User: The target is LYR motif containing 4, from Durocryptodira.

Target sequence: MAASSRAQVLRLYRALLRESQRFTAYGYRTYAIRRIRDAFRENKHLKDSEEIQTLVNKARTNLEIIHRQVTIGQLYSTQKLVIESPENRDNLII

Starting minibinder: SEAERKLRTVLAIASRIKQEADDIFIIAEGKSGEERERLERIAEALMNLRTELAIDAIRDYKSQ

The two are predicted to dock like this:
């Protein structure tokens, strides 16, 4: 149980870092990566299953936030082609 | 179209807010302690506002 939850935390940590690397803005990217690393280090030794589940839920929420920030940033870089295409208009995801 | 121009305008504003927030993150890197933390909170708040602005603009566009 604890080993399986730890593997899940590690997978989420890697996903958070991977998604953060997709930011094009240096300042926010550097900040996000530092906060992710610090949070993982501070919680690396958690053993209580309830605390681990709270961390997993928080990490999933943060991953969704980072993904939205990246997706919105991509709209700015290609906004004319993305917005003006009928196919892309129907597929815009927030 | 007018709807597309309005969306483009709001997204451009959101992009400028993101750039201002990024500049504040960079300034914060040169600070420490409470100073750095305050600047990071301000910049993070601007990023959140940018996201909300962009989301609202996309929803308005889809409703037309």
């Amino acid at each position: 149980m604890a080993a399986s939850s730890r593997a899940q935390v590690l997978r989420l940590y890697r996903a958070l870092l991977r998604e953060s690397q997709r930011f094009t803005a240096y300042g926010y990217r550097t900040y996000a990566i530092r906060r992710i690393r610090d949070a993982f280090r501070e919680n690396k030794h958690l053993k209580d299953s309830e605390e681990i589940q709270t961390l997993v839920n928080k990490a999933r929420t943060n991953l969704e936030i980072i993904h939205r920030q990246v997706t919105i940033g991509q709209l700015y870089s290609t906004q004319k082609l993305v917005i003006e295409s009928p196919e892309n208009r129907d597929n815009l995801i927030i | 179209s007018e709807a597309e121009r309005k969306l483009r305008t709001v997204l451009a504003i959101a992009s400028r807010i993101k750039q201002e927030a990024d500049d504040i993150f960079i300034i914060a890197e040169g600070k420490s302690g409470e100073e750095r933390e305050r600047l990071e909170r301000i910049a993070e708040a601007l990023m959140n506002l940018r996201t909300e602005l962009a989301i609202d603009a996309i929803r308005d566009y889809k409703s037309q």

Reply: Each effect comes from comparing modelled complexes, so structures and outcomes alike are computed, not measured.

User: What do E29R and E40M do to the binder?

Reply: The variant is predicted to bind far more weakly. In the starting design, E29 rests on target Y26, while E40 lies against target Y31 and forms a salt bridge with R34. Methionine cannot keep that bridge, which may contribute, but the variant has no reliable placement to inspect.

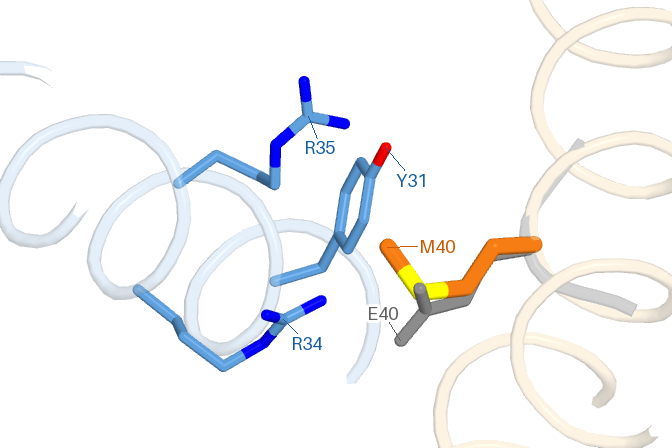
E40M overlaid on the earlier pose near target Y31, R34 and R35, with the old side chain gray, the new one orange and target residues blue. Each close-up shows one of several predicted models, with close polar atoms joined by dashes; the text goes by what most predictions agree on, which may be fewer bonds.

User: What about D22S with I26Q?

Reply: Predicted binding is about the same. Binder D22 hydrogen-bonds to the backbone of target G27 and Y28, and I26 only grazes the target. Neither replacement makes a lasting contact, though a new salt bridge from binder E44 to target R35 may compensate. The starting sequence remains the working design.

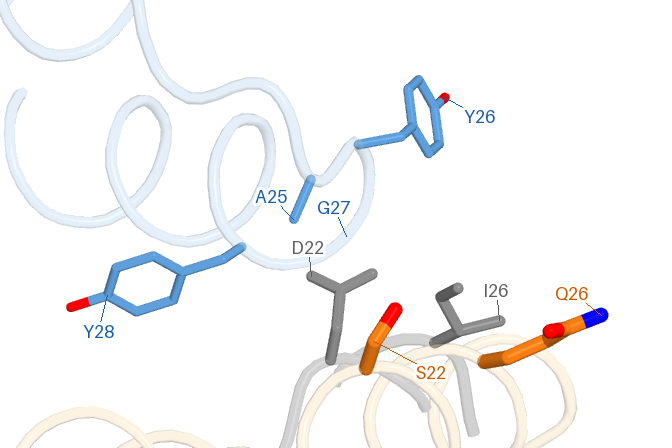
D22S and I26Q beside target A25, Y26, G27 and Y28.

User: And L7K with T51S?

Reply: This pair is predicted to bind more weakly. Binder L7 sits against target I83, while T51 brushes R68, Q69 and I72. A charged lysine may suit that hydrophobic isoleucine poorly, but the new complex is too uncertain to say.

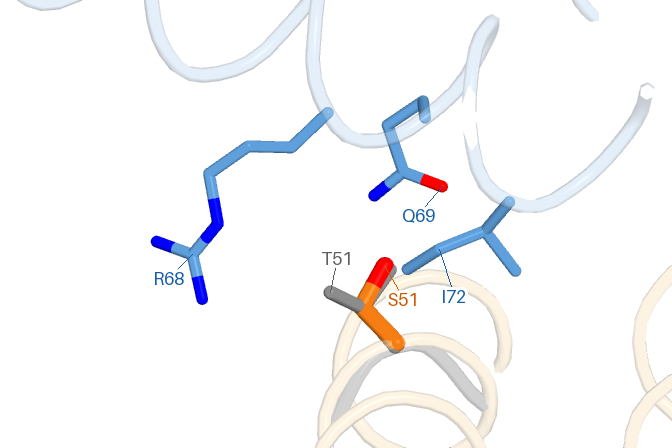
T51S overlaid on the earlier pose near target R68, Q69 and I72.

User: How do E4D and E29I fare?

Reply: Much weaker binding is predicted, with no dependable structure. Binder E4 hardly reaches target I83, E84 and R89, whereas E29 leans on Y26. Losing that glutamate could matter, though the shorter side chain at position 4 may also play a part.

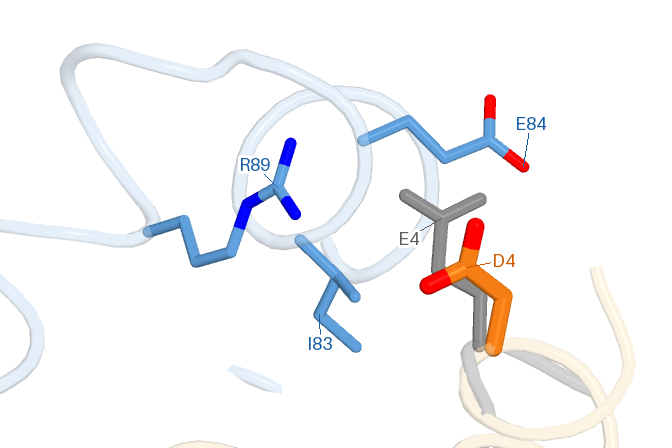
E4D overlaid on the earlier pose near target I83, E84 and R89.

User: What does Y61W do alone?

Reply: It is predicted to bind more tightly and becomes the working design. Near the end of the binder's second helix, tyrosine hydrogen-bonds to target R89 and touches L92. Tryptophan gives those up but lies against both R89 and I83, and binder I58 gains contact with target L75. The larger ring probably covers more nonpolar surface.

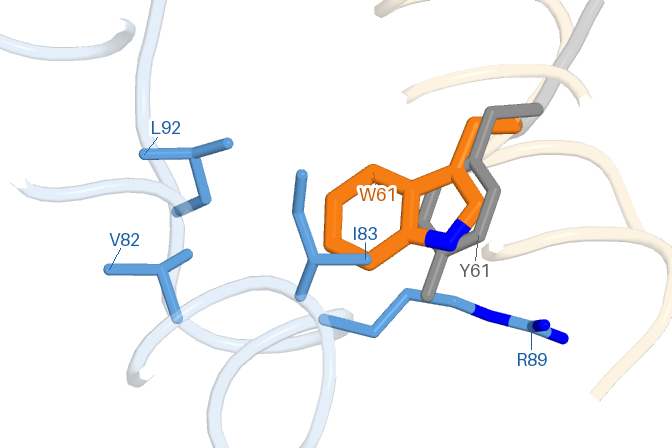
Y61W among target V82, I83, R89 and L92.

User: What happens with K18Y and R50S?

Reply: The design is predicted to bind far more tightly, and both mutations carry forward. On the first helix, K18 has no stable partner, but Y18 nestles against target A25, G73 and Y76. On the second, S50 trades arginine's contacts with target Q69 and I72 for hydrogen bonds to Y76. Binder A14 and A54 also settle against Y76. An aromatic ring and a small polar residue seem to fit well around this tyrosine, though their separate shares are unknown.

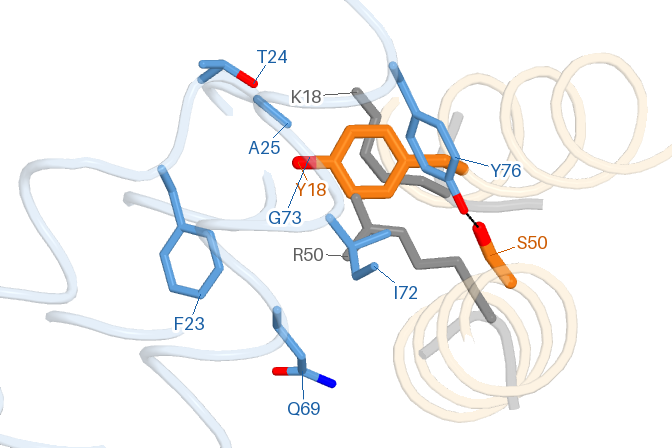
K18Y and R50S with target A25, Q69, I72, G73 and Y76.

User: And S50H?

Reply: Predicted binding barely changes, so serine stays. Histidine still hydrogen-bonds to target Y76 and also lies against it, suggesting there is room for a larger polar side chain.

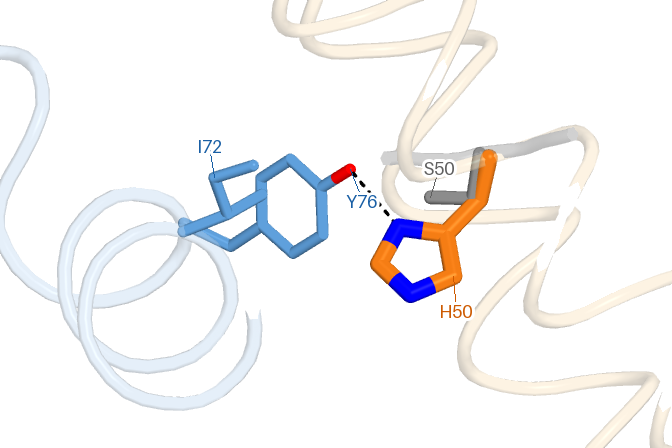
S50H beside target I72 and Y76.

User: What about I26R?

Reply: It makes little difference to predicted binding and is not kept. Isoleucine and arginine both rest on target Y26, the arginine presumably using its nonpolar stem.

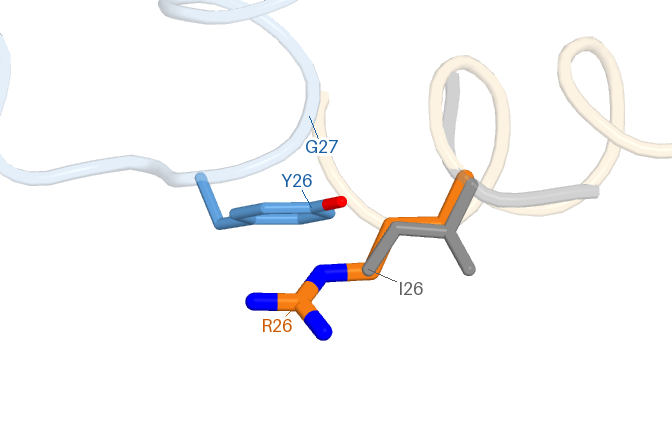
I26R beside target Y26 and G27.

User: How does T51V compare?

Reply: The variant is predicted to bind about as tightly. Threonine only skims target Q69, I72 and Y76, while valine sits more firmly on Q69 and I72. Swapping a hydroxyl for a methyl apparently adds too little, and T51 stays.

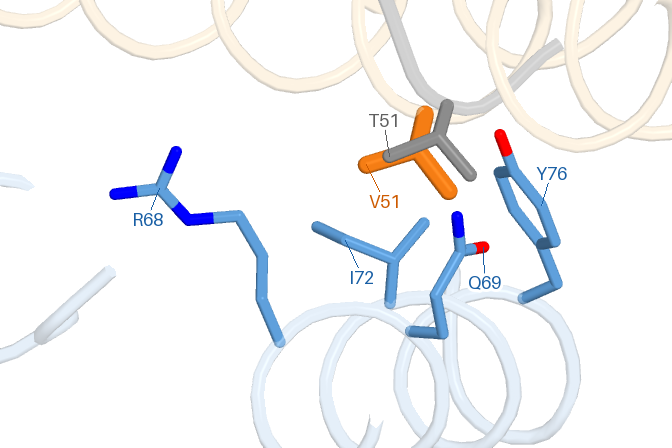
T51V near target R68, Q69, I72 and Y76.

User: And E4Q?

Reply: Again, predicted binding is essentially level. Glutamine keeps glutamate's contact with target I83 and adds a hydrogen bond to its backbone. The charge here seems dispensable, but the working design is unchanged.

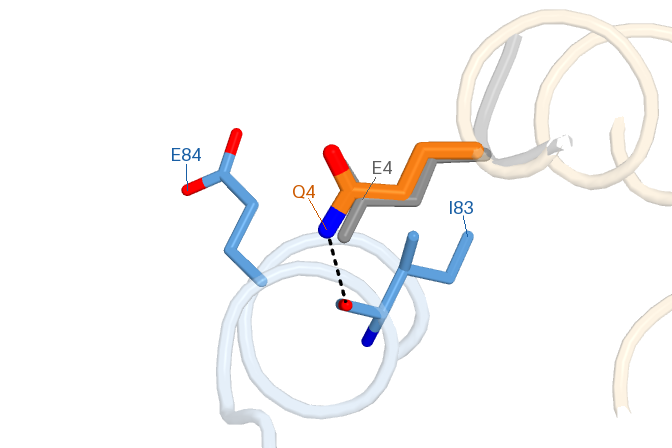
E4Q beside target I83 and E84.

User: What do D22F, E40P and M47F do together?

Reply: They are predicted to make the design bind far more weakly, and no convincing complex emerges. Phenylalanine cannot make D22's hydrogen bonds to the target backbone, and may crowd target Y28 where M47 fits. Proline removes E40's salt bridge with target R34 and could disrupt the second helix. Any of these might be responsible.

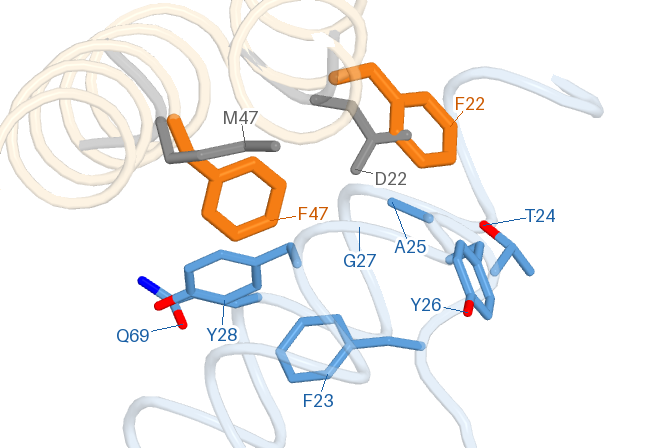
D22F and M47F near target A25, G27, Y28 and Q69.

User: What about A12K, I55K and K62E?

Reply: This variant is predicted to bind more weakly. Binder position 12 stays peripheral. I55 lies against target R68 and I94, whereas K55 puts a positive charge near R68. E62 loses lysine's contact with target R89 and its hydrogen bond to the L92 backbone, and binder E4 and L7 slip off target I83. Repulsion and lost contacts plausibly both contribute.

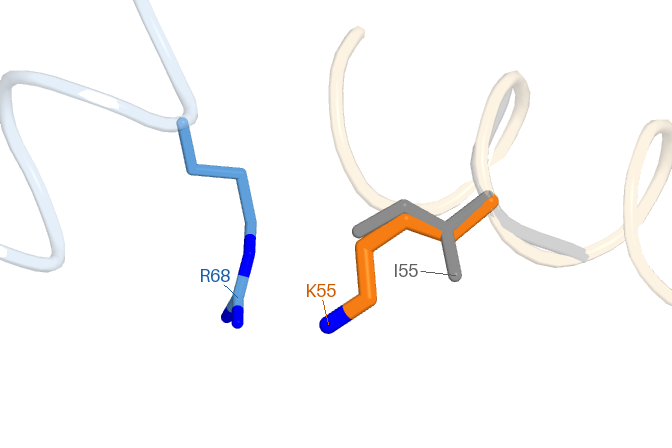
I55K near target R68, with the old binder overlaid on the new pose.

User: And F25M, I26R and T51W?

Reply: The trio is predicted to bind more tightly and joins the working design. M25 keeps phenylalanine's contacts with target G27, Y28 and Y31, and R26 still rests on Y26. W51 reaches target R68, I72 and I94, where threonine made only glancing contacts. Binder Y18 also gains a hydrogen bond to the target Q69 backbone. Since I26R alone changes little, the tryptophan's extra surface is a plausible cause, but this trial cannot separate it from F25M.

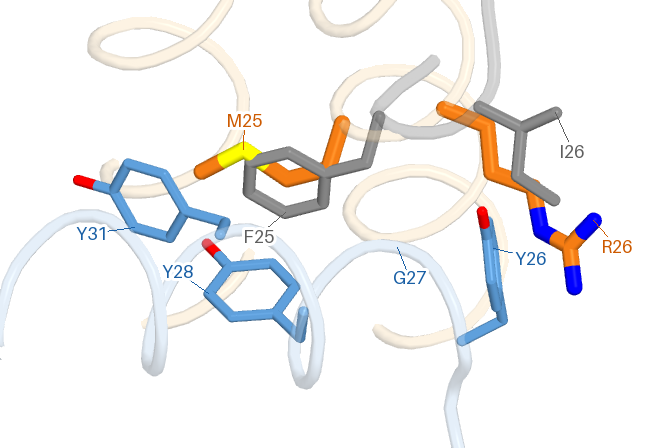
F25M and I26R against target Y26, G27, Y28 and Y31.

User: How do E4L, L7M and D22M fare?

Reply: The prediction is far weaker binding, without a trustworthy pose. Binder E4 and L7 both touch target I83, and D22 bonds to the backbone of G27 and Y28. The earlier serine variant tolerates losing those bonds, so bulk at position 22 or the changes beside I83 may matter more.

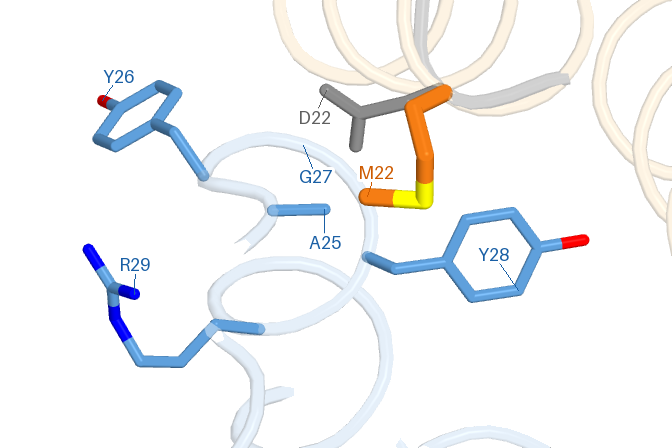
D22M overlaid on the earlier pose near target A25, G27 and Y28.

User: What about Y18F with E40F?

Reply: These leave the design predicted to bind more weakly. F18 still meets target Y76 but lacks the hydroxyl to bond to the Q69 backbone. F40 lies on target Y31 and R34 without a salt bridge, and binder A43 and E44 lose their hydrogen bonds to target Y28. The added nonpolar contact apparently does not repay these polar losses.

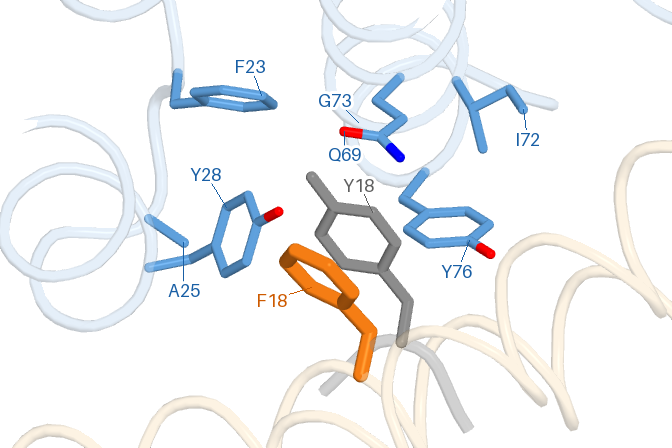
Y18F among target A25, Y28, Q69, I72 and Y76.

User: And R8K, E29Q and M47E?

Reply: The variant is predicted to bind far more weakly. In the working design, R8 touches target I83, E29 hydrogen-bonds to Y26, and M47 lies against Y28 and Q69. Putting a charge in methionine's place could be costly, but with no reliable structure the cause stays open.

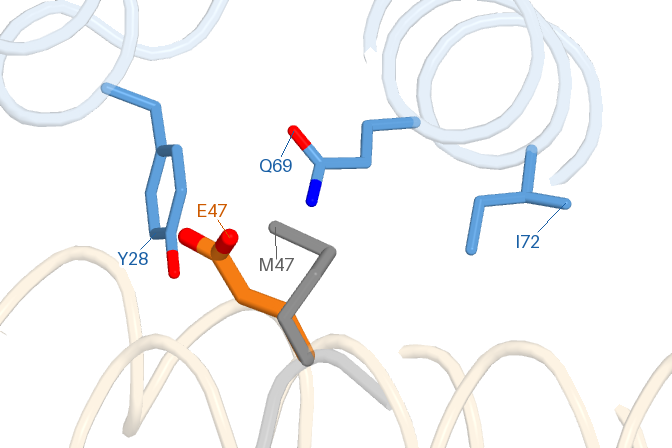
M47E overlaid on the earlier pose near target Y28, Q69 and I72.

User: What does S50V do?

Reply: It is predicted to bind far more weakly, and its placement is uncertain. Serine and histidine can both hydrogen-bond to target Y76. Valine's side chain cannot, and its branching near the backbone may crowd that tyrosine.

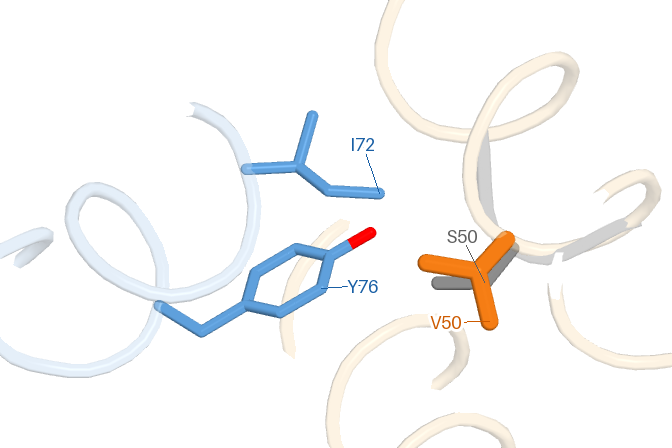
S50V overlaid on the earlier pose near target I72 and Y76.

User: Which design is best overall?

Reply: The one carrying K18Y, F25M, I26R, R50S, T51W and Y61W. It is predicted to bind far more tightly than the start, with a confidently modelled interface.

Final sequence: SEAERKLRTVLAIASRIYQEADDIMRIAEGKSGEERERLERIAEALMNLSWELAIDAIRDWKSQ

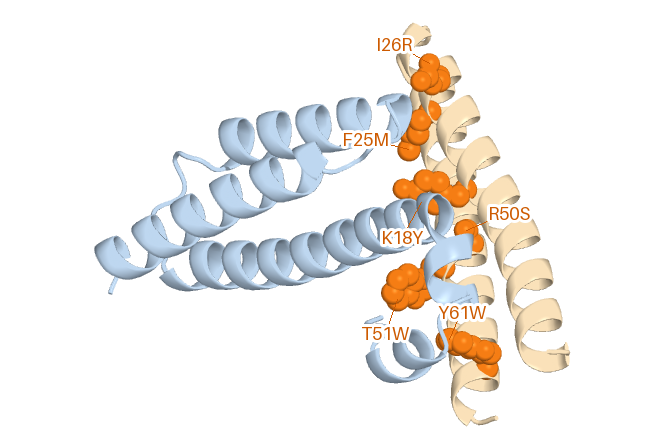
The whole final complex, with the target pale blue, the binder pale orange and side chains that differ from the start as orange spheres.

User: What does this target want from a binder?

Reply: The predictions favor surrounding target Y76 with tyrosine at binder position 18 and a hydrogen-bonding residue, serine or histidine, at 50. They favor tryptophan at 61 against target R89, and probably at 51 against I72 and I94, with nonpolar L7 and I55 covering target I83 and I94.

Around target Y26, Y28, Y31 and R34, the best design uses methionines at 25 and 47 and glutamates at 29, 40 and 44. Position 26 accepts varied side chains, and 4 accepts glutamine.

The clearest thing to avoid is valine at 50. Replacing E29 or E40, putting bulk at 22, or adding charge at 7, 47 or 55 also accompanies weaker predicted binding, though always alongside other mutations.